Designing an antibody against a Microbacterium DUF1697 protein

The binder covers a surface made of two helices, their adjoining loops and a stretch of strand on a DUF1697 domain-containing protein from Microbacterium. It is an antibody Fv, with residues numbered sequentially along each chain.

Target: MAIHEEFGVDTPVIHRTHAQLVSSESAQPFPGGEVKSVHAMFLEGAPSGGAIEALQQRLRDTERIALIGDDLWIDYGAGGVHSTKLTGTVLDRALGVAGTARNLRTTRTLIELTA

Starting design: VH: EVQLVESGGGLVQPGGSLRLSCVASGLTNSYNPNSWVRQAPGKGLEWVSAINGDKSSPYYSDSVKGRFTISRDSSMNTLYLQMDSLRVEDTAVYFCARDVLVVYRSKLSSVIYFAYWGQGTLVTVSS VL: QSVVTQPPSVSAAPGQKVTISCSGGSFKIGVFGVSWYQQLPGTAPKLLIYDNYFRYSGIPDRFSGSKSGTSATLDITGLQTGDEADYYCGTSKSWDHPIVFGGGTKLTVL

This is the structural model for those sequences.
Amino acid sequence: MAIHEEFGVDTPVIHRTHAQLVSSESAQPFPGGEVKSVHAMFLEGAPSGGAIEALQQRLRDTERIALIGDDLWIDYGAGGVHSTKLTGTVLDRALGVAGTARNLRTTRTLIELTA
Amino acid sequence: EVQLVESGGGLVQPGGSLRLSCVASGLTNSYNPNSWVRQAPGKGLEWVSAINGDKSSPYYSDSVKGRFTISRDSSMNTLYLQMDSLRVEDTAVYFCARDVLVVYRSKLSSVIYFAYWGQGTLVTVSS
Amino acid sequence: QSVVTQPPSVSAAPGQKVTISCSGGSFKIGVFGVSWYQQLPGTAPKLLIYDNYFRYSGIPDRFSGSKSGTSATLDITGLQTGDEADYYCGTSKSWDHPIVFGGGTKLTVL
């Protein structure tokens, strides 16, 4: 439902348990961020060495990121997702592993649905 | 839920060596850098060493530089502290800690805090 | 070298408020953010506050952090006997020196 609204089609289930989603969302450092501007990218494994440094070089001044376990949390800030330099290609190249992105609103909905 | 478990502490003579291990259990965190923080009996917390990412240079406090080596295994689940040329003043409980790094465009704006701590392992350096 | 300074002890009765300061001398407290840690007797430290102001998950709102100039504070209101512990602030010296702890403050609940 929430996944469909975010992408406009049915998508594969995120490979996270309820406990993993709760743990990640509780630990993420952007709790006051706009729910459409804060995203989690749920990685399928450990990111490549140097990935965070590579992504840092492409951040706008209004953006910030944190890695919480294998979940990359991104606050796009006032610039929003459409102006970001953190494109899918940039993320894929820097991270070196596959991942599925969801905004904070969708992530909180998934926590409710998996309870 | 991540738990950090230290091991490898014990009694050793001055000039001796010990290797501490810290194993993460529960959710796997194969990327985030880890730190060692120590606390001498009756004293405060002292940062010892950290390693950022699997390719970043390790960092050491001046008190241990040249004597201690921090490393991680290839799975990134285990953090090590190789302690050589131990001194009486190295006597402490050694905690493994895992930081969270909030990264901004400017390194001067980036923030580090220690969200996860192990229970500690005691190292006693005594003749 | 500058030392991150905390009062060595504070005390108050149950229900009262205490304030614990953290000041940086030559460190610019708050440039890299201040975190606060509670260490109950015989236990590992526990994160209370990060990035000057934000309570970590599960920390009650009677714990609050603030920052002014080169100084940061931890306030504990509604003091309970279980709050009796050592409290440490921490801040980064530089991006490659991840934390310098204050000397610690022993809180006694009378």
């Amino acid at each position: 439902m929430a996944i469909h609204e975010e992408f406009g089609v049915d998508t594969p289930v995120i490979h996270r348990t309820h406990a993993q989603l709760v743990s990640s969302e509780s630990a993420q450092p952007f709790p006051g961020g706009e729910v459409k501007s804060v995203h989690a990218m749920f990685l399928e494994g450990a990111p490549s060495g140097g990935a965070i440094e590579a992504l840092q070089q492409r951040l706008r001044d209004t953006e910030r990121i944190a890695l919480i376990g294998d979940d990359l949390w991104i606050d796009y800030g006032a610039g929003g997702v459409h102006s970001t330099k953190l494109t899918g290609t940039v993320l894929d190249r820097a991270l070196g592993v596959a991942g599925t992105a969801r905004n904070l609103r969708t992530t909180r909905t998934l926590i409710e649905l998996t309870a | 839920e991540v738990q950090l478990v230290e091991s490898g502490g014990g009694l050793v003579q001055p000039g001796g060596s010990l290797r501490l291990s810290c194993v993460a259990s529960g959710l796997t965190n194969s990327y985030n850098p880890n730190s060692w923080v120590r606390q001498a009996p009756g004293k405060g917390l002292e940062w010892v060493s950290a390693i950022n990412g699997d390719k970043s240079s390790p960092y050491y406090s001046d008190s241990v530089k040249g004597r201690f080596t921090i490393s991680r295994d290839s799975s990134m689940n285990t953090l090590y502290l190789q302690m050589d040329s131990l001194r009486v003043e190295d006597t402490a409980v050694y905690f493994c800690a895992r930081d969270v790094l909030v990264v901004y465009r400017s390194k001067l704006s980036s923030v580090i805090y220690f969200a996860y701590w192990g229970q500690g392992t005691l190292v006693t350096v005594s003749s | 070298q500058s030392v991150v300074t905390q009062p060595p002890s504070v005390s108050a009765a149950p229900g009262q408020k205490v304030t614990i300061s953290c000041s940086g001398g030559s460190f610019k407290i708050g440039v890299f953010g201040v975190s606060w840690y509670q260490q109950l007797p015989g236990t590992a430290p526990k994160l209370l506050i990060y990035d000057n102001y934000f309570r970590y998950s599960g920390i009650p709102d009677r714990f609050s952090g603030s920052k002014s100039g080169t100084s940061a504070t931890l306030d504990i209101t509604g003091l309970q006997t279980g709050d009796e512990a050592d409290y440490y602030c921490g801040t980064s010296k530089s991006w490659d020196h991840p934390i310098v702890f204050g000397g610690g403050t022993k809180l006694t609940v009378l």

Structures and outcomes alike are computed, not measured, with each binding change reflecting how a model rates the variant's interface. At the start, heavy CDR-H3 lies along the target strand around R64 and I65, while the light chain meets target S26 and P29. Each trial edits the best design so far and is compared with it.

1. Is light Y50L, in the framework, worth making? Result: Probably not; binding is predicted to fall. Both side chains rest against target P29. Aromatic rings stack well on proline, so leucine may be a poorer partner even though the contact survives.

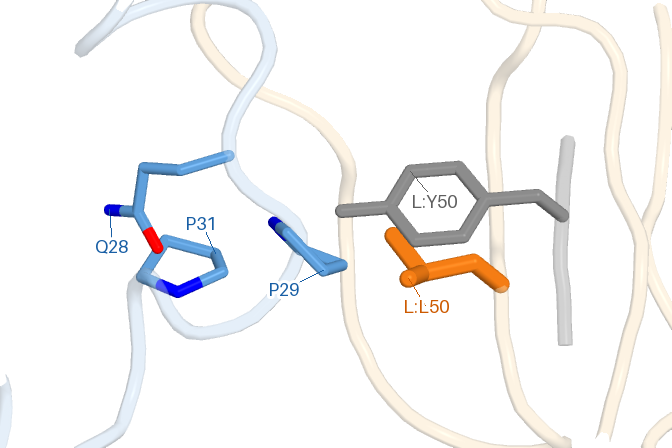
Light Y50L near target Q28, P29 and P31, with the old side chain gray, the new one orange and target residues blue. Here and below, any dashes link polar atoms that lie close in one sampled model; the text counts only contacts that most of the models share.

2. Is it true that heavy K55Y in CDR-H2, with heavy V102W in CDR-H3, would leave binding unaffected? Result: No, predicted binding drops sharply. Heavy K55 has no lasting target contact, whereas heavy V102 nestles among target P29, F30 and R64. The variant cannot be placed reliably on the target. Tryptophan may be too bulky for that space, but neither edit is tested alone.

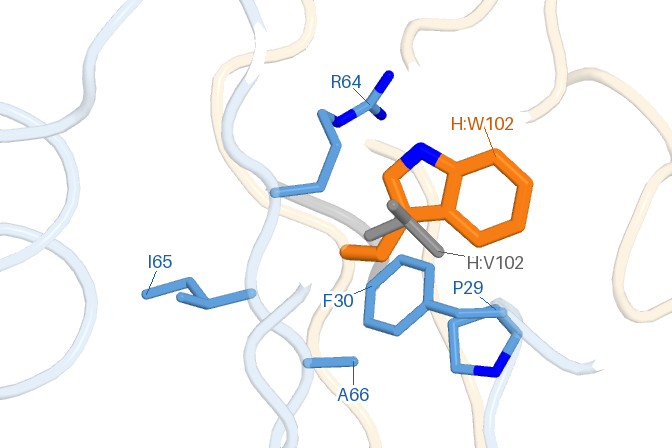
Heavy V102W near target P29, F30 and R64.

3. Is the heavy R105L variant, in CDR-H3, a stronger binder? Result: No, it is predicted to be much weaker. The arginine hydrogen-bonds to the backbone of target Q57 and lies against Q57 and L59. Leucine's shorter side chain cannot donate that bond, which may be why no dependable binding position emerges.

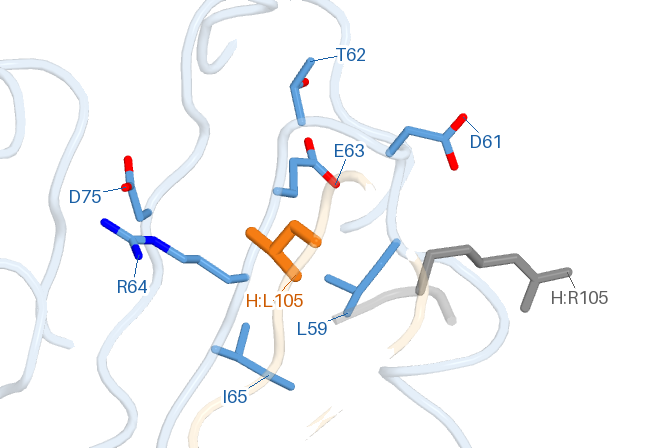
Heavy R105L, overlaid on the earlier pose, near target L59, D61 and E63.

4. Is there any binding benefit from heavy D54E in CDR-H2? Result: Yes, a predicted benefit. Aspartate grazes target G49 and G50, and glutamate grazes G50 and I52. The extra methylene keeps the charge and adds reach, but such faint contacts do not explain the gain. This becomes the best design so far, and heavy E54 carries forward.

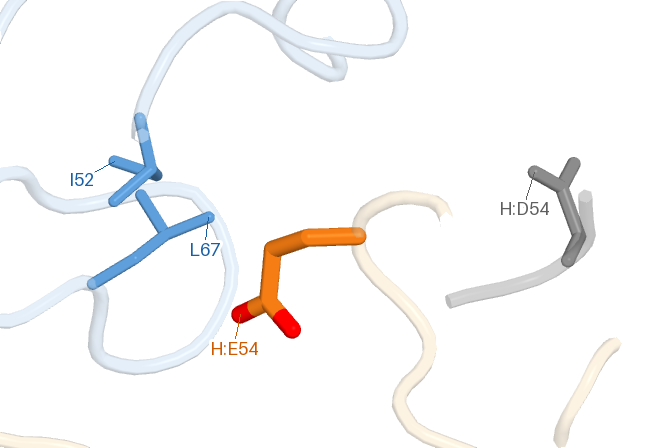
Heavy D54E near target I52 and L67, with the old binder overlaid on the new pose.

5. Would light Y50I in the framework, with light W95F in CDR-L3, be a gain or a loss? Result: A large predicted loss. In the best design so far, light Y50 both rests on target P29 and hydrogen-bonds to its backbone. Isoleucine touches P29 and P31 but loses the bond, and phenylalanine gives up tryptophan's contact with target E53. Heavy V100 also gains contact with target P29, while light S57 leaves target S26. Trial 1 makes the missing tyrosine a suspect, though the paired edits cannot be separated.

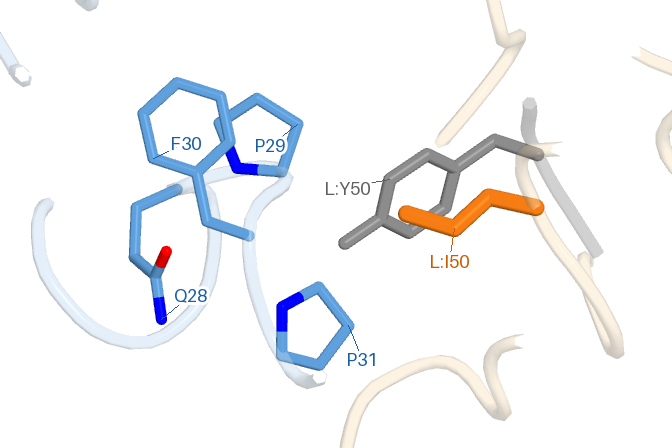
Light Y50I near target P29, F30 and P31.

6. Are heavy S110L and Y116H, both in CDR-H3, worth making? Result: Probably not; binding is predicted to fall steeply. Heavy S110 only brushes target Q56, and heavy Y116 sits against target A27. With both changed, the model finds no convincing complex. Leucine could crowd the loop, or histidine could cover the alanine less well.

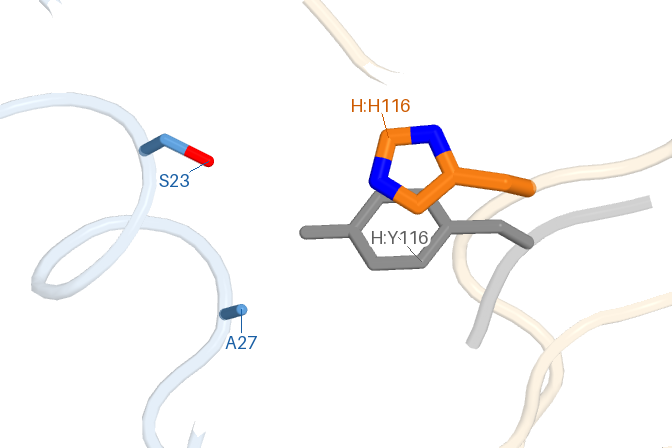
Heavy Y116H near target S23 and A27.

7. Is it true that heavy K107L, in CDR-H3, would leave binding unaffected? Result: No, binding is expected to drop. Lysine and leucine both lean on target Q56, so no lost contact accounts for it. A flexible, charged side chain may suit this polar spot better than a branched hydrocarbon.

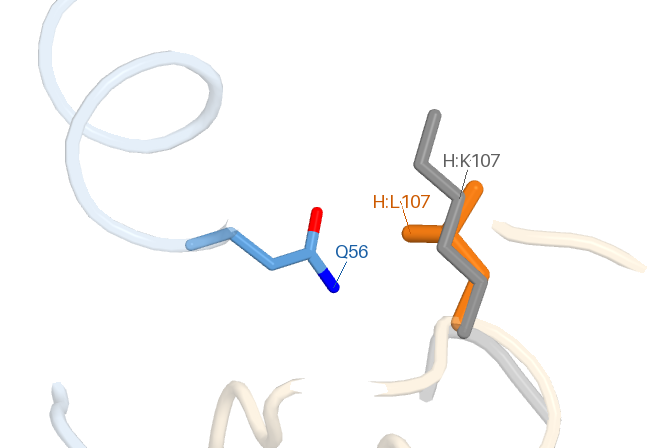
Heavy K107L beside target Q56.

8. Is the variant with heavy N29S in CDR-H1 and heavy R105P in CDR-H3 a stronger binder? Result: No, it is modelled as far weaker. Before the edits, heavy N29 skims target G69 and D70, and heavy R105 lies against target L59. Afterwards, the binder's position is uncertain. Proline removes the long side chain and constrains the backbone. That fits the need for arginine suggested by trial 3, although N29S may contribute.

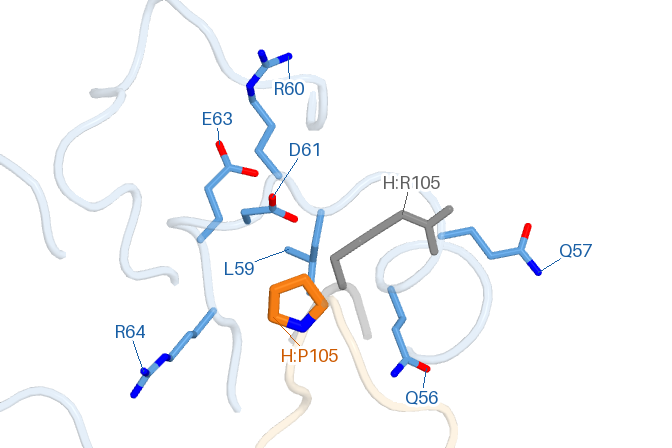
Heavy R105P near target Q57, L59 and R60.

9. Does light D51L, in CDR-L2, bring any binding benefit? Result: None; it is a major predicted liability. The aspartate makes no consistent target contact, yet the leucine variant has no reliable placement. Direct contacts do not explain this. The carboxylate may support nearby binder loops or offset positive charge around target R64.

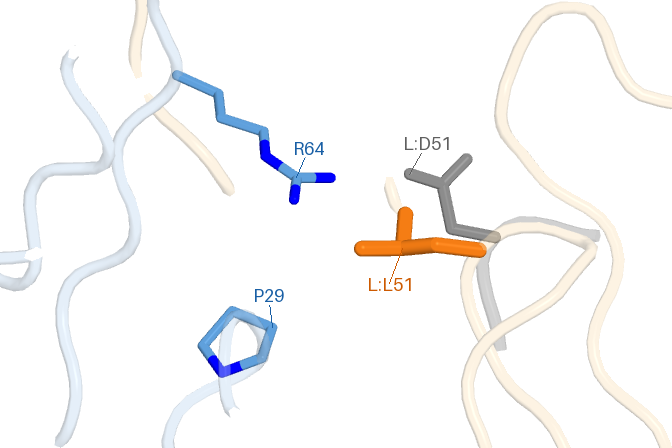
Light D51L, overlaid on the earlier pose, near target P29 and R64.

10. Would light W95I, in CDR-L3, be a gain or a loss? Result: Neither; predicted binding stays about the same. Tryptophan touches target E53, while isoleucine holds no steady contact, and light S57 loses touch with target S26. Both contacts appear dispensable, which points further toward light Y50I in trial 5. The edit is not kept.

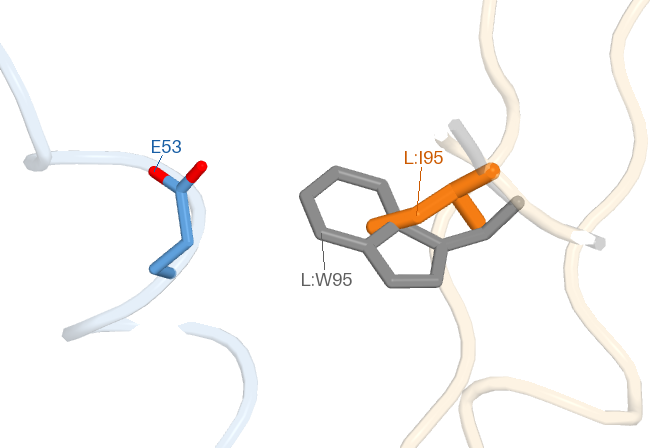
Light W95I near target E53.

11. Is heavy Y113G, in CDR-H3, worth making? Result: Probably not; a large fall in binding is predicted. The tyrosine only grazes target A27 and P29, but with glycine the model cannot settle on a complex. Removing the ring and freeing the backbone may deprive the loop of internal support.

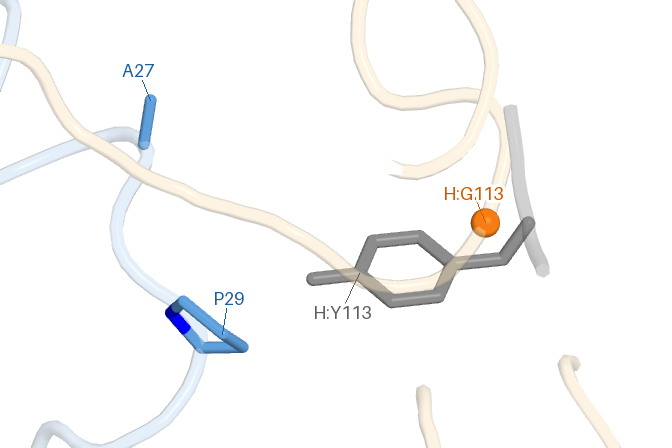
Heavy Y113G, overlaid on the earlier pose, near target A27 and P29.

12. Is it true that heavy L101P, in CDR-H3, would leave binding unaffected? Result: No, computed binding drops greatly. Leucine lightly touches target I65, A66 and L67, and the proline variant has no trustworthy bound position. Proline lacks a backbone NH and restricts the chain's shape, so it may disturb the nearby backbone pairing of heavy V103 with target I65.

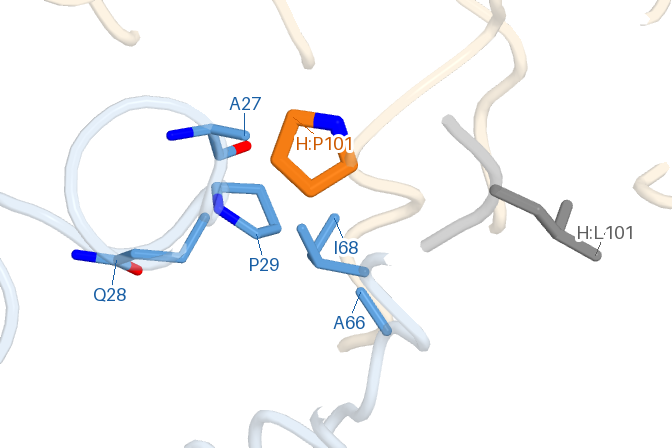
Heavy L101P, overlaid on the earlier pose, near target P29, A66 and I68.

13. Is the light D51W variant, in CDR-L2, a stronger binder? Result: No, it is expected to be much weaker. Again there is no steady target contact to lose, and again the binder's placement becomes unreliable. Leucine and tryptophan are both larger than aspartate and uncharged, so its size, its charge or both may matter.

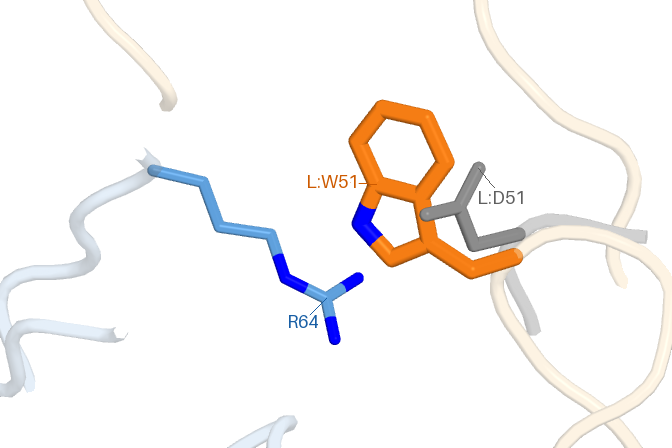
Light D51W, overlaid on the earlier pose, near target R64.

14. Is there any binding benefit from heavy Y31H in CDR-H1 with heavy Y104V in CDR-H3? Result: None; the pair is a severe predicted liability. Heavy Y31 touches and hydrogen-bonds to target S23. Heavy Y104 lies along target R64, hydrogen-bonds to it and makes a backbone hydrogen bond with target Q56. The variant yields no convincing complex. Both replacements shorten a contacting side chain, so either could be responsible.

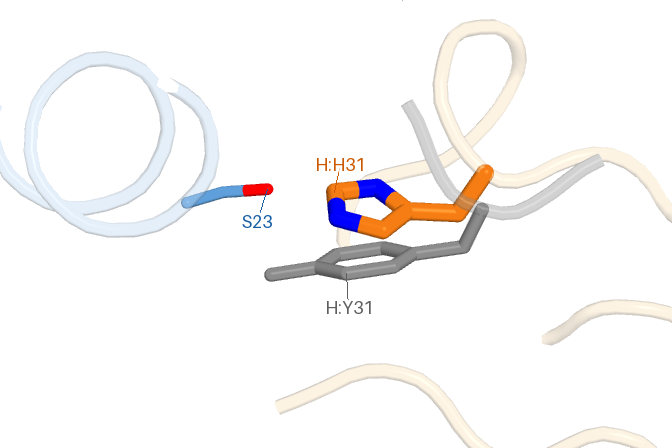
Heavy Y31H, overlaid on the earlier pose, near target S23.

15. Would heavy Y104I alone, in CDR-H3, be a gain or a loss? Result: A large predicted loss. Tyrosine's contacts with target Q56 and R64 give way to an uncertain binding position. Isoleucine, like valine, branches close to the backbone and has no polar tip, and it may lack the reach to lie along R64.

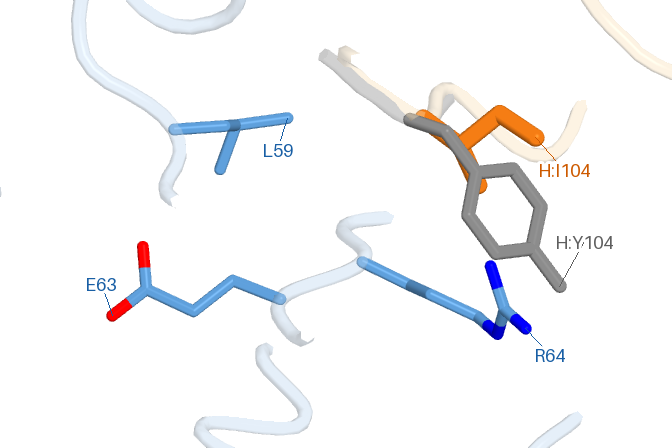
Heavy Y104I near target L59, E63 and R64.

16. Are heavy L101V and Y104R, both in CDR-H3, worth making? Result: Probably, yes. A gain in binding is predicted. Valine still brushes target I65 and A66, though no longer L67. Arginine keeps the backbone bond with target Q56 and lies against R64, with a nearby like charge in place of tyrosine's hydrogen bond. Its length and flat end may preserve packing that isoleucine cannot. In CDR-H1, heavy S30 now touches and hydrogen-bonds to target D70, and heavy Y31 trades packing on target S23 for G69. Neither edit can take sole credit, and both carry forward in the new best design so far.

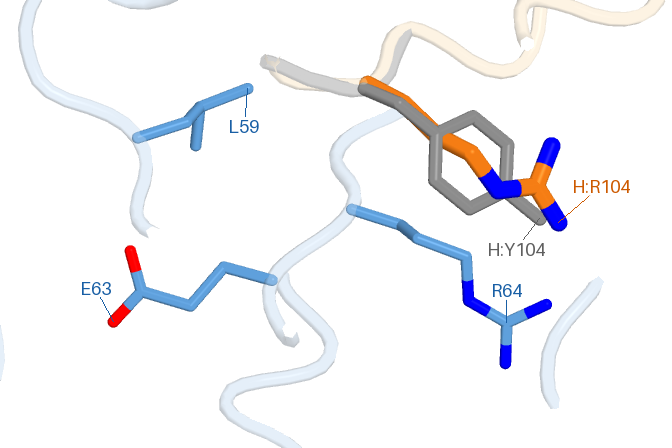
Heavy Y104R near target L59, E63 and R64.

17. Is it true that heavy T28S in CDR-H1, with heavy Y113F in CDR-H3, would leave binding unaffected? Result: No, binding is predicted to drop. Neither residue at heavy 28 holds a target contact. Phenylalanine still grazes target P29 but no longer A27. Heavy S30 loses its packing and hydrogen bond with target D70, bonding backbone to backbone with G69 instead. That shift may explain the drop, but either edit could cause it.

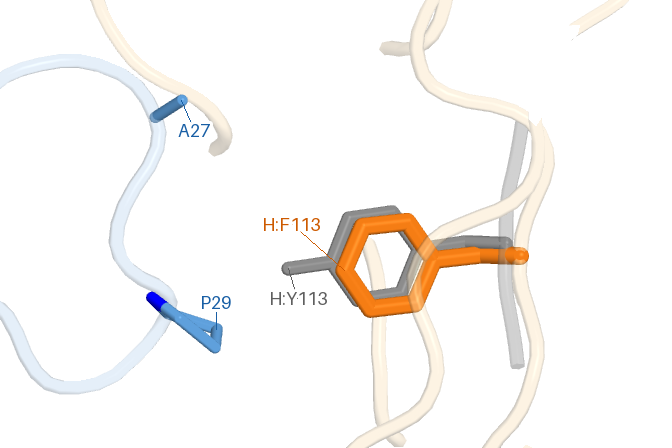
Heavy Y113F near target A27 and P29.

The best design overall comes from trial 16. It carries heavy D54E, L101V and Y104R, has a confidently modelled interface and is predicted to bind far better than the start.

Final design: VH: EVQLVESGGGLVQPGGSLRLSCVASGLTNSYNPNSWVRQAPGKGLEWVSAINGEKSSPYYSDSVKGRFTISRDSSMNTLYLQMDSLRVEDTAVYFCARDVVVVRRSKLSSVIYFAYWGQGTLVTVSS VL: QSVVTQPPSVSAAPGQKVTISCSGGSFKIGVFGVSWYQQLPGTAPKLLIYDNYFRYSGIPDRFSGSKSGTSATLDITGLQTGDEADYYCGTSKSWDHPIVFGGGTKLTVL

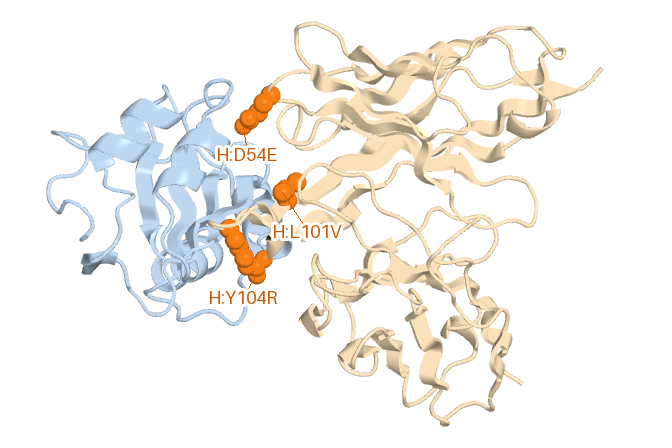
The final complex, with the target pale blue, the binder pale orange and side chains that differ from the start as orange spheres.

The predictions favor an interface centered on heavy CDR-H3. Compact hydrophobic valines at heavy 100, 102 and 103 cover target I68, the P29/F30/R64 patch and the I52/Q56/I65 patch respectively, with heavy V103 pairing its backbone with I65. Next to them, the preference is for long side chains with polar ends: arginine or tyrosine at heavy 104 along target R64, arginine at heavy 105 by target Q57 and L59, and lysine at heavy 107 on target Q56. Around this core, the best design places light Y50 on target P29, heavy S30 at target D70 and glutamate at heavy 54.

The predictions also favor keeping light D51 and heavy Y113 despite their sparse contacts, while light 95 tolerates isoleucine. They argue against proline at heavy 101, glycine at heavy 113, bulky hydrophobic residues at light 51, and branched aliphatic replacements at light 50 or heavy 104, 105 and 107.